The target was the phosphoenolpyruvate-dependent sugar phosphotransferase system EIIA 2 protein from Bifidobacterium.

Target sequence: MKRLMVWEPALAANDKHTLISSVAESLAQQGVVSFGEQDALVEALVAREDLGNTLIATNTAIPHATCPAVTEGAFVYVKLAEPLLDWSEGAAVDRFVFTVVPEQPSADDGEAVKRFFTSLADDAVLNVFSTGSQESVTQIFQ

Starting nanobody, numbered sequentially like the target: QVQLVESGGGLVQPGRSLRLSCAASGYTISGEFAAWYRQAPGKQRELVASIFTEDSIDYADSVKGRFTISRDNGKNTVYLQMNSLKPEDTAVYYCNVAGQLYWGQGTQVTVSS

Predicted complex (target, then binder):
Amino acid sequence: MKRLMVWEPALAANDKHTLISSVAESLAQQGVVSFGEQDALVEALVAREDLGNTLIATNTAIPHATCPAVTEGAFVYVKLAEPLLDWSEGAAVDRFVFTVVPEQPSADDGEAVKRFFTSLADDAVLNVFSTGSQESVTQIFQ
Amino acid sequence: QVQLVESGGGLVQPGRSLRLSCAASGYTISGEFAAWYRQAPGKQRELVASIFTEDSIDYADSVKGRFTISRDNGKNTVYLQMNSLKPEDTAVYYCNVAGQLYWGQGTQVTVSS
């Protein structure tokens, strides 16, 4: 499982599709997504969000997908300088924990996904993801 | 909107069985992380069972060998089969899918003579 931290990136536009495309491109640069398959991951993330938004707090989402183009599981934490207003109606979302996995995750990837999702039942962990400093997020993003 | 509805709890004698259900709507559970938690009076909420894939299932030590988590993607439902129930299993049981902000109301399980 790879872990990326993206703090206040320079996005070409402050919207949902631009963010998801930027994350998919970053993962392709890290070798997590097969070269030339970024659009498949973008489509999977959008399709998953369309089934039901992934908000865990009013400003925080956990977009995730299983995708054949993914070669290794990855988490990407994103904190935006300016919130997205088009992620979910009525919400200004500036914190994201992206989770992407292959169709056949390794045992290590499976364990990391379980640990992440169960950790959100702890309000202290949720608060760090939703409002924490870069240092605080980095400490729990292991 | 995502909704999770737990059912199947009740009052039973020690050694009996119950099956809990967690029906999801507004959300597809196929391929999603799901977990059952429980909270007894005066105690912290604890993880009982979790499932990510058929090969990625975990149980609390106190329930291992007695409880089985499963899902039916066709019914969009997660189950907890609870066998050989003990008084120590008395709690409100909650399900959660993909770490969603929303929790169900829970279902009460009471194991008593």

All structures and effects on binding were computed from a model's assessment of the interface, and none was measured.

The first candidate carried G26K/S50V/S56A. Binder Gly26 grazed target Leu51, while binder Ser50 lay at the edge of target Lys114 and Ser56 hydrogen-bonded to and rested against that lysine. The combination was predicted to impair binding. The nanobody shifted, leaving Lys26 and Val50 without steady contacts and Ala56 against target Pro105, and binder Phe33 left target Lys114 and Thr118 for His64. Removing the Ser56 hydroxyl may have loosened the hold on that helix.

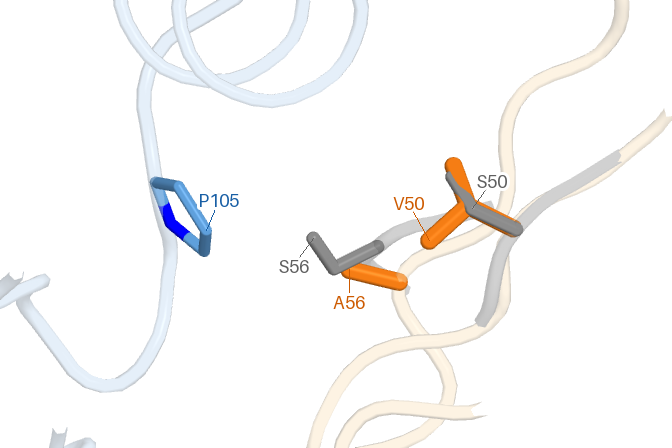
S56A and S50V near target Pro105, with the old binder laid onto the new pose, old side chains in gray, new ones in orange and target residues in blue. The close-ups each come from a single predicted structure, whose polar contacts are dashed; some don't hold up in repeat predictions, and the text doesn't count them.

Y27R/E32I/S50R altered Ser50 and both binder residues that held target Arg48. Tyr27 packed against and hydrogen-bonded to this arginine, and Glu32 formed a salt bridge with it and a hydrogen bond with target His64. Binding was predicted to diminish sharply, and no reliable pose emerged. The replacements removed a negative charge and added positive ones near target Arg48 and Lys114, probably a poor electrostatic match.

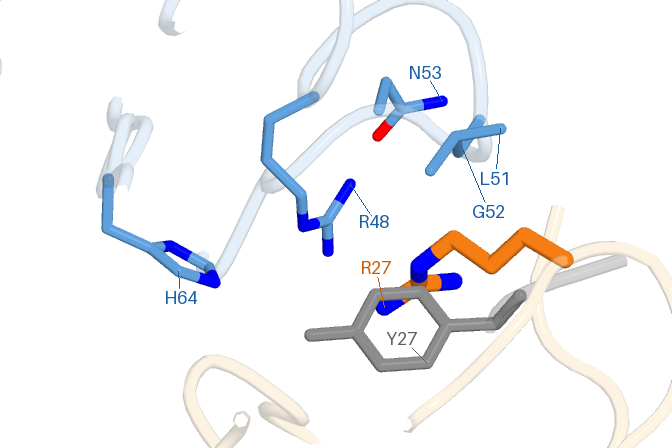
Y27R laid onto the earlier pose, with target Arg48, Leu51 and His64.

In G26P/F52M, the glycine change accompanied replacement of binder Phe52, whose CDR2 ring covered target Gly110, Val113 and Lys114. This pair was predicted to be deleterious. Met52 retained the glycine and valine contacts but not the lysine, and Pro26 had no steady partner. A flexible chain may cover this helix less well than a ring, although proline could also have strained CDR1.

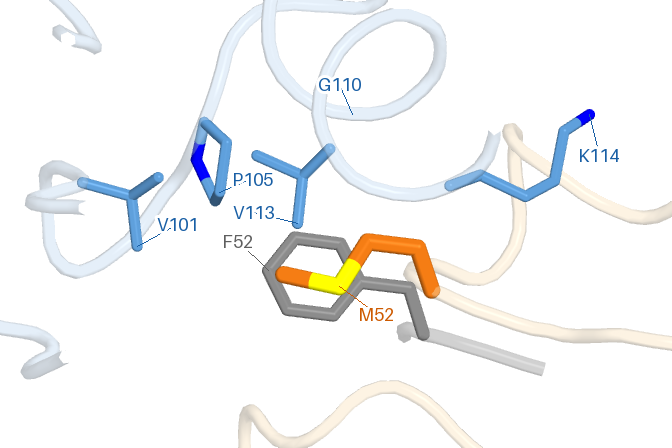
F52M with target Gly110, Val113 and Lys114.

E32V/I57W exchanged binder Glu32, the partner of target Arg48 and His64, and Ile57, which only brushed target Lys114. The predicted effect was strongly deleterious, and the model could not place the nanobody with confidence. Valine can form neither of the glutamate's polar interactions, a plausible cause, though the bulky tryptophan may have contributed.

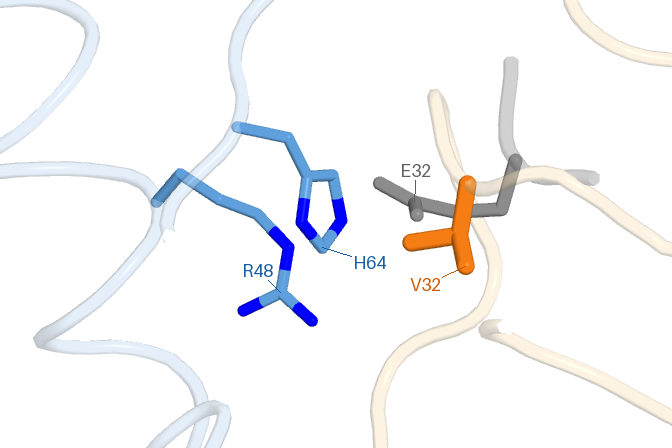
E32V with target Arg48 and His64.

Candidate F33Q/G99V changed binder Phe33, which lay against target Lys114, Phe117 and Thr118, and Gly99, which was marginally in contact with target Ile62, Phe117 and Leu120. It was predicted to impair binding severely and gave no dependable complex. Glutamine probably suited this largely nonpolar patch poorly, and valine may have crowded the space beside Gly99.

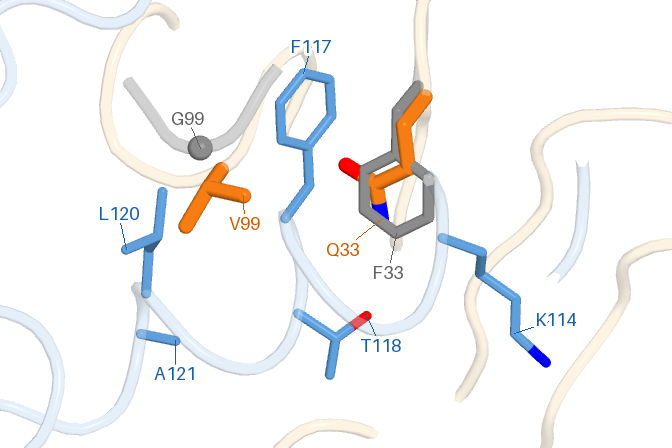
F33Q and G99V with target Phe117, Thr118 and Leu120.

F33L/S56T/G99S replaced the same two binder residues, along with Ser56, the hydrogen-bond partner of target Lys114. A large loss of binding was predicted, again without a trustworthy pose. Leucine preserved hydrophobicity and serine added little bulk, which suggested a need for a ring at binder position 33, a glycine at 99, or both. The effect of Thr56 could not be separated.

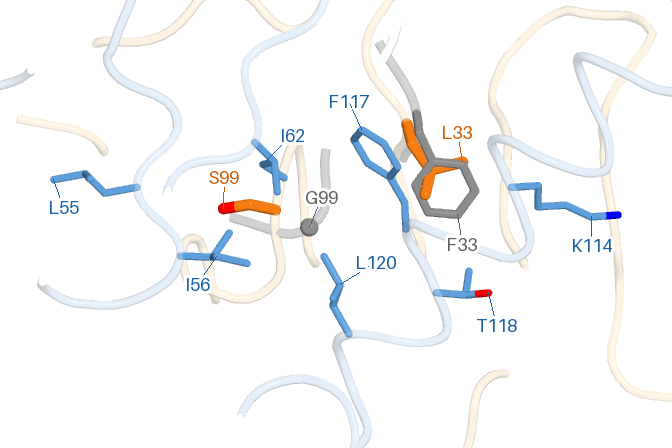
F33L and G99S with target Ile62, Lys114, Phe117 and Leu120.

T28I/F52Y combined a change at binder Thr28, which had no steady target contact, with addition of a hydroxyl to the Phe52 ring over target Gly110, Val113 and Lys114. The pair was predicted to be neutral. Tyr52 kept those contacts and reached target Pro105, while Ile28 remained unengaged. Retaining the ring apparently preserved the fit.

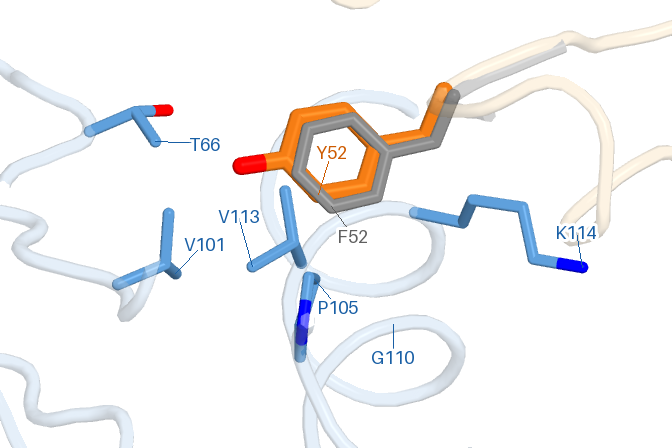
F52Y with target Pro105, Gly110, Val113 and Lys114.

F52Y/I57T/L101I paired that tyrosine with changes at binder Ile57, on the fringe of target Lys114, and Leu101, which packed against target Leu55 and Ile56. Predicted binding was essentially unchanged. Tyr52 covered the same residues as the phenylalanine, Thr57 stayed peripheral, and Ile101 held target Ile56 but not Leu55. A similarly sized aliphatic residue thus seemed tolerable at binder position 101.

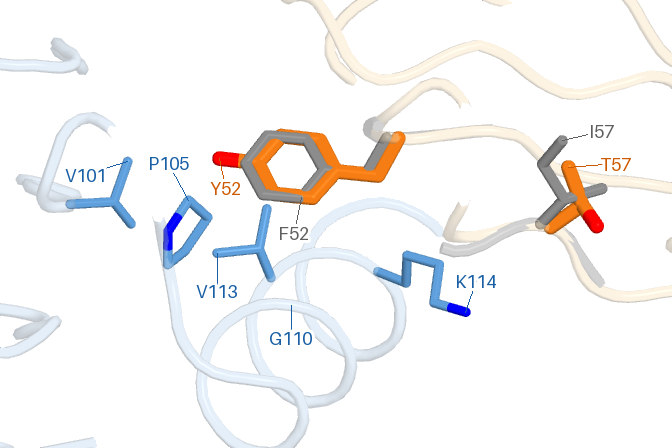
F52Y and I57T with target Gly110, Val113 and Lys114.

F33N/F52A/L101F replaced the binder's two rings on the target helix carrying Lys114 and enlarged binder Leu101 beside target Leu55 and Ile56. These replacements were predicted to diminish binding greatly, and the pose became uncertain. Losing both rings probably removed much of the buried surface, so little could be concluded about Phe101.

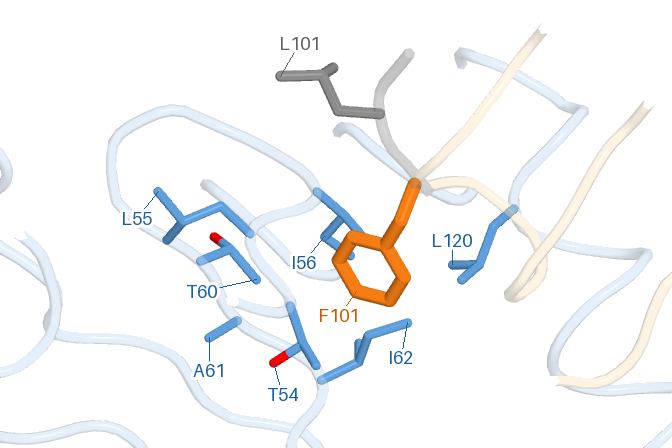
L101F laid onto the earlier pose, with target Leu55, Ile56 and Ile62.

G26A/E32G added a methyl group to the binder near target Leu51 and removed the Glu32 side chain that engaged target Arg48 and His64. The candidate was predicted to be highly deleterious, with no credible pose. Isoleucine, valine and glycine at binder position 32 had now all accompanied this result, pointing to the missing carboxylate, although none was tested alone.

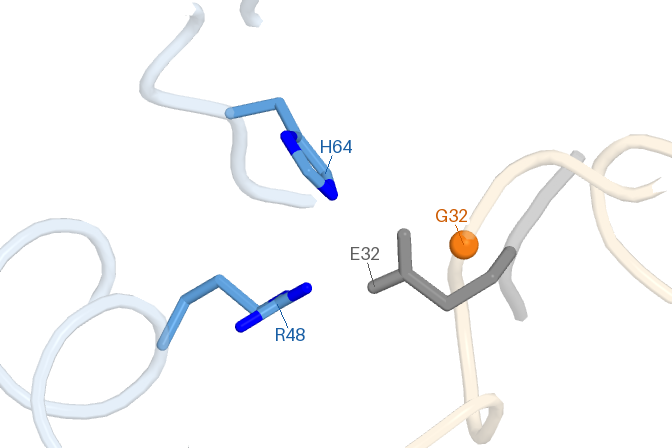
E32G with target Arg48 and His64.

D55R/Q100R placed arginines at binder Asp55 in CDR2 and Gln100 in CDR3, neither of which had a steady target contact. The pair was predicted to improve binding and became the baseline. Arg100 formed a salt bridge with target Asp123, hydrogen-bonded to the Leu120 backbone and packed against Leu120 and Leu126. Arg55 found no steady partner at this stage. Arg100 was therefore the likelier contributor, its long aliphatic stem and charged tip suiting leucines next to an aspartate.

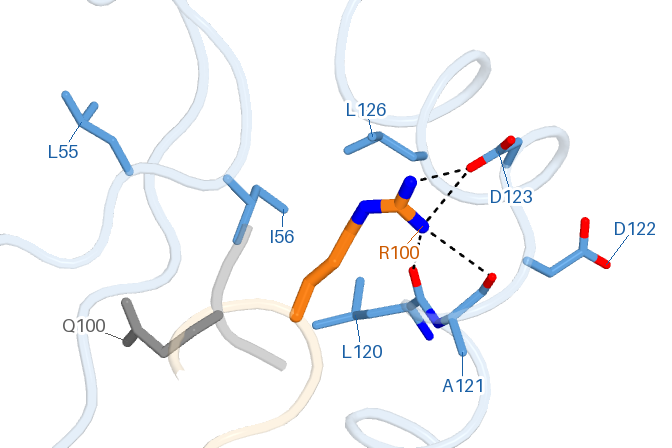
Q100R with target Leu120, Asp123 and Leu126.

D58W/R100L replaced that new Arg100 and binder Asp58, which formed a salt bridge with target Lys114 but also lay near the like-charged Glu111. The changes were predicted to impair binding substantially. Trp58 merely packed against the lysine, and Leu100 lay against target Thr54 and Ile62, away from Asp123. Nonpolar contacts apparently did not compensate for the lost salt bridges.

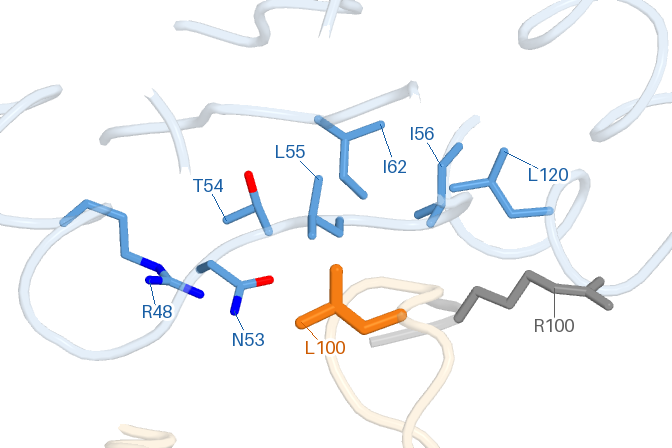
R100L with target Thr54, Ile62 and Leu120.

S50D/F52V/S56L was confined to CDR2. In the baseline, binder Ser50 skimmed target Lys114 and Thr118, Phe52 contacted target Val101, Gly110 and Val113, and Ser56 sat against target Gly110 and hydrogen-bonded to the Glu111 backbone. A steep fall in binding was predicted, and no pose was well supported. Valine was probably too short to replace the ring, while leucine brought bulk and no hydroxyl to a close approach to the helix.

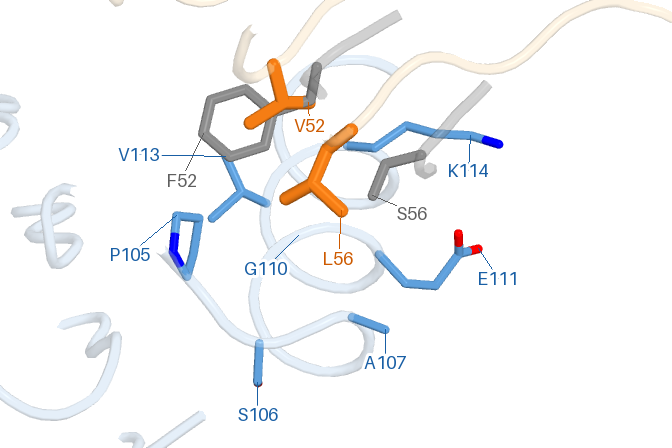
F52V and S56L with target Gly110, Glu111 and Val113.

G26N/Y102K changed binder Gly26, beside target Leu51, and Tyr102, then hydrogen-bonded to target Arg48. It was predicted to diminish binding. Asn26 remained marginal and Lys102 had no steady contact. The pose shifted, moving the backbone hydrogen bond of binder Arg100 from target Leu120 to Asn53. A lysine would be a poor substitute for a tyrosine that faced an arginine, which may explain the movement.

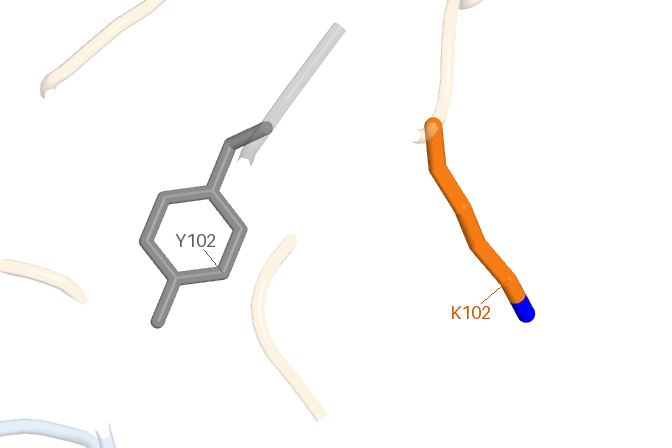
Y102K with the old binder laid onto the new pose and no target residue close enough to be drawn.

G31F/A34V/F52Y involved binder Gly31, barely within reach of target Thr66, Ala34, which had no steady contact, and Phe52, on target Val101, Gly110 and Val113. The set was predicted to have little effect on binding. Phe31 packed against target Thr66 and binder Ala98 gained target Phe117, but binder Phe33 lost target Thr118 and Leu101 lost target Ile56 and Ile62. The gains and losses may have cancelled.

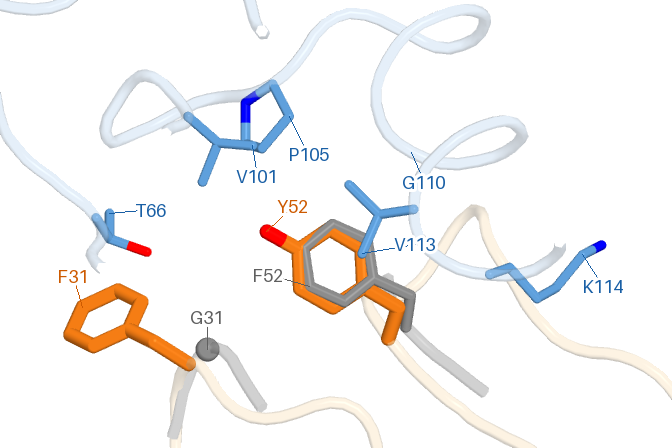
G31F and F52Y with target Thr66, Gly110 and Val113.

G31H/F52Y instead introduced histidine at binder Gly31 near target Thr66, with the same change to the Phe52 ring. This candidate was predicted to boost binding and was adopted as the baseline. His31 packed against target Thr66, and Tyr52 against target Gly110, Val113 and Lys114. Earlier candidates containing F52Y had been neutral, so histidine was the more probable source of the gain, though it was not isolated. Its smaller, polar ring may suit a threonine neighbor better than phenylalanine does.

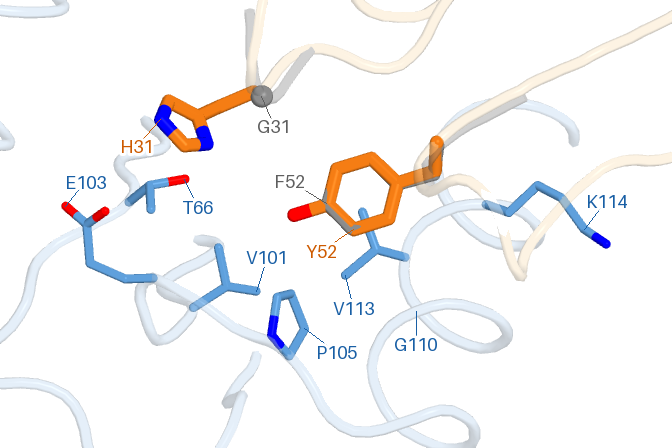
G31H and F52Y with target Thr66, Gly110, Val113 and Lys114.

Y27W/F33Y/A34V modified CDR1, where binder Tyr27 lay against target Arg48 and Leu51, Phe33 covered target Lys114, Phe117 and Thr118, and Ala34 had no steady partner. The replacements were predicted to be beneficial and were carried forward together. Trp27 retained only the leucine contact, while Tyr33 preserved the ring's packing and added a hydrogen bond to target Thr118. Val34 made no steady contact, but binder Ala98 again reached target Phe117, as in the earlier A34V candidate. The new hydrogen bond offered a plausible explanation, perhaps aided by an indirect effect of the valine.

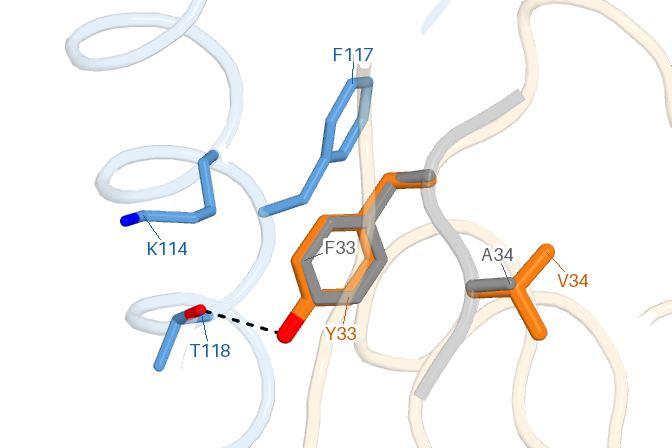
F33Y and A34V with target Lys114, Phe117 and Thr118.

G26A/Y33M/Y102F altered binder Gly26 near target Leu51, the new Tyr33 on target Lys114, Phe117 and Thr118, and Tyr102, now hydrogen-bonded to the backbone of target Gly52 and Asn53. The combination was predicted to impair binding markedly. Ala26 had no steady contact, Met33 kept the lysine and phenylalanine but lost Thr118, and Phe102 only rested on Gly52. The hydrogen bonds of both tyrosines had disappeared, which probably accounted for much of the decline.

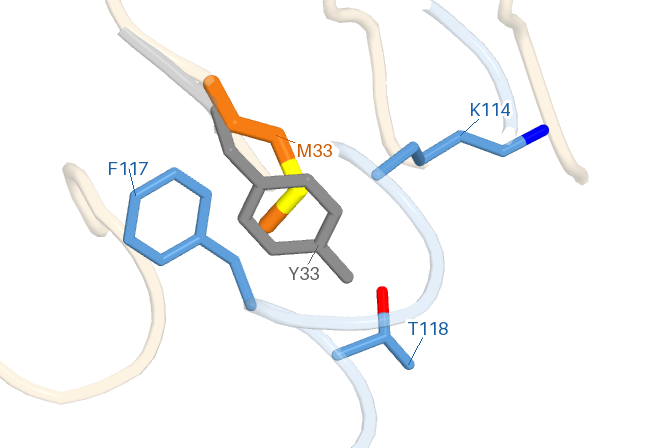
Y33M with target Lys114, Phe117 and Thr118.

The best design carried Y27W/G31H/F33Y/A34V/F52Y/D55R/Q100R. It had a confidently modelled interface and was predicted to bind far better than the starting nanobody.

Final sequence: QVQLVESGGGLVQPGRSLRLSCAASGWTISHEYVAWYRQAPGKQRELVASIYTERSIDYADSVKGRFTISRDNGKNTVYLQMNSLKPEDTAVYYCNVAGRLYWGQGTQVTVSS

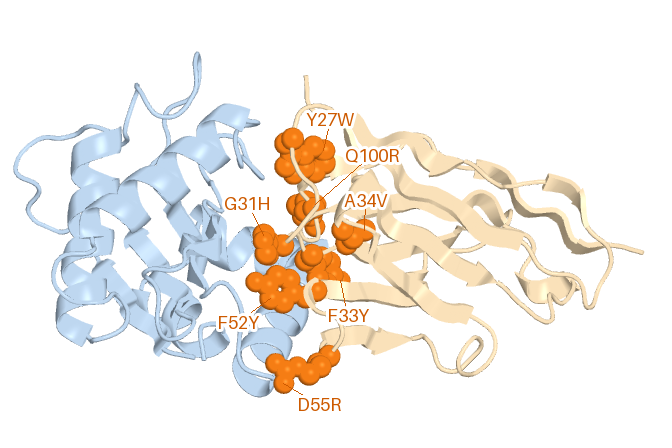
The final complex, with the target in pale blue, the binder in pale orange and side chains that differ from the start as orange spheres.

Overall, the predictions favored aromatic packing on the target helix that runs through Gly110 to Thr118, flanked by complementary charges. Tyrosine at binder position 33 covered target Lys114 and Phe117 and bonded to Thr118, while phenylalanine or tyrosine at binder position 52 covered target Gly110 and Val113. The favored charges were binder Glu32 opposite target Arg48 and His64, binder Asp58 opposite target Lys114, and binder Arg100 opposite target Asp123, with its stem on Leu120.

Around this core, the predictions favored hydroxyls at binder Ser56 and Tyr102 for bonding to the target backbone, and a medium aliphatic residue at binder position 101 against target Ile56. The best design also placed His31 on target Thr66 and Trp27 on target Leu51. Its Arg55 ultimately reached target Pro105 and Ala107, although the value of that contact was not tested.

The predictions argued against nonaromatic residues at binder positions 33 and 52, removal of the paired charges or the hydroxyls, and added positive charge near target Arg48. Every candidate that replaced binder Gly26, Ser50 or Gly99 was also predicted to bind less well. Because replacements were always made in groups, these preferences for individual positions remain inferences.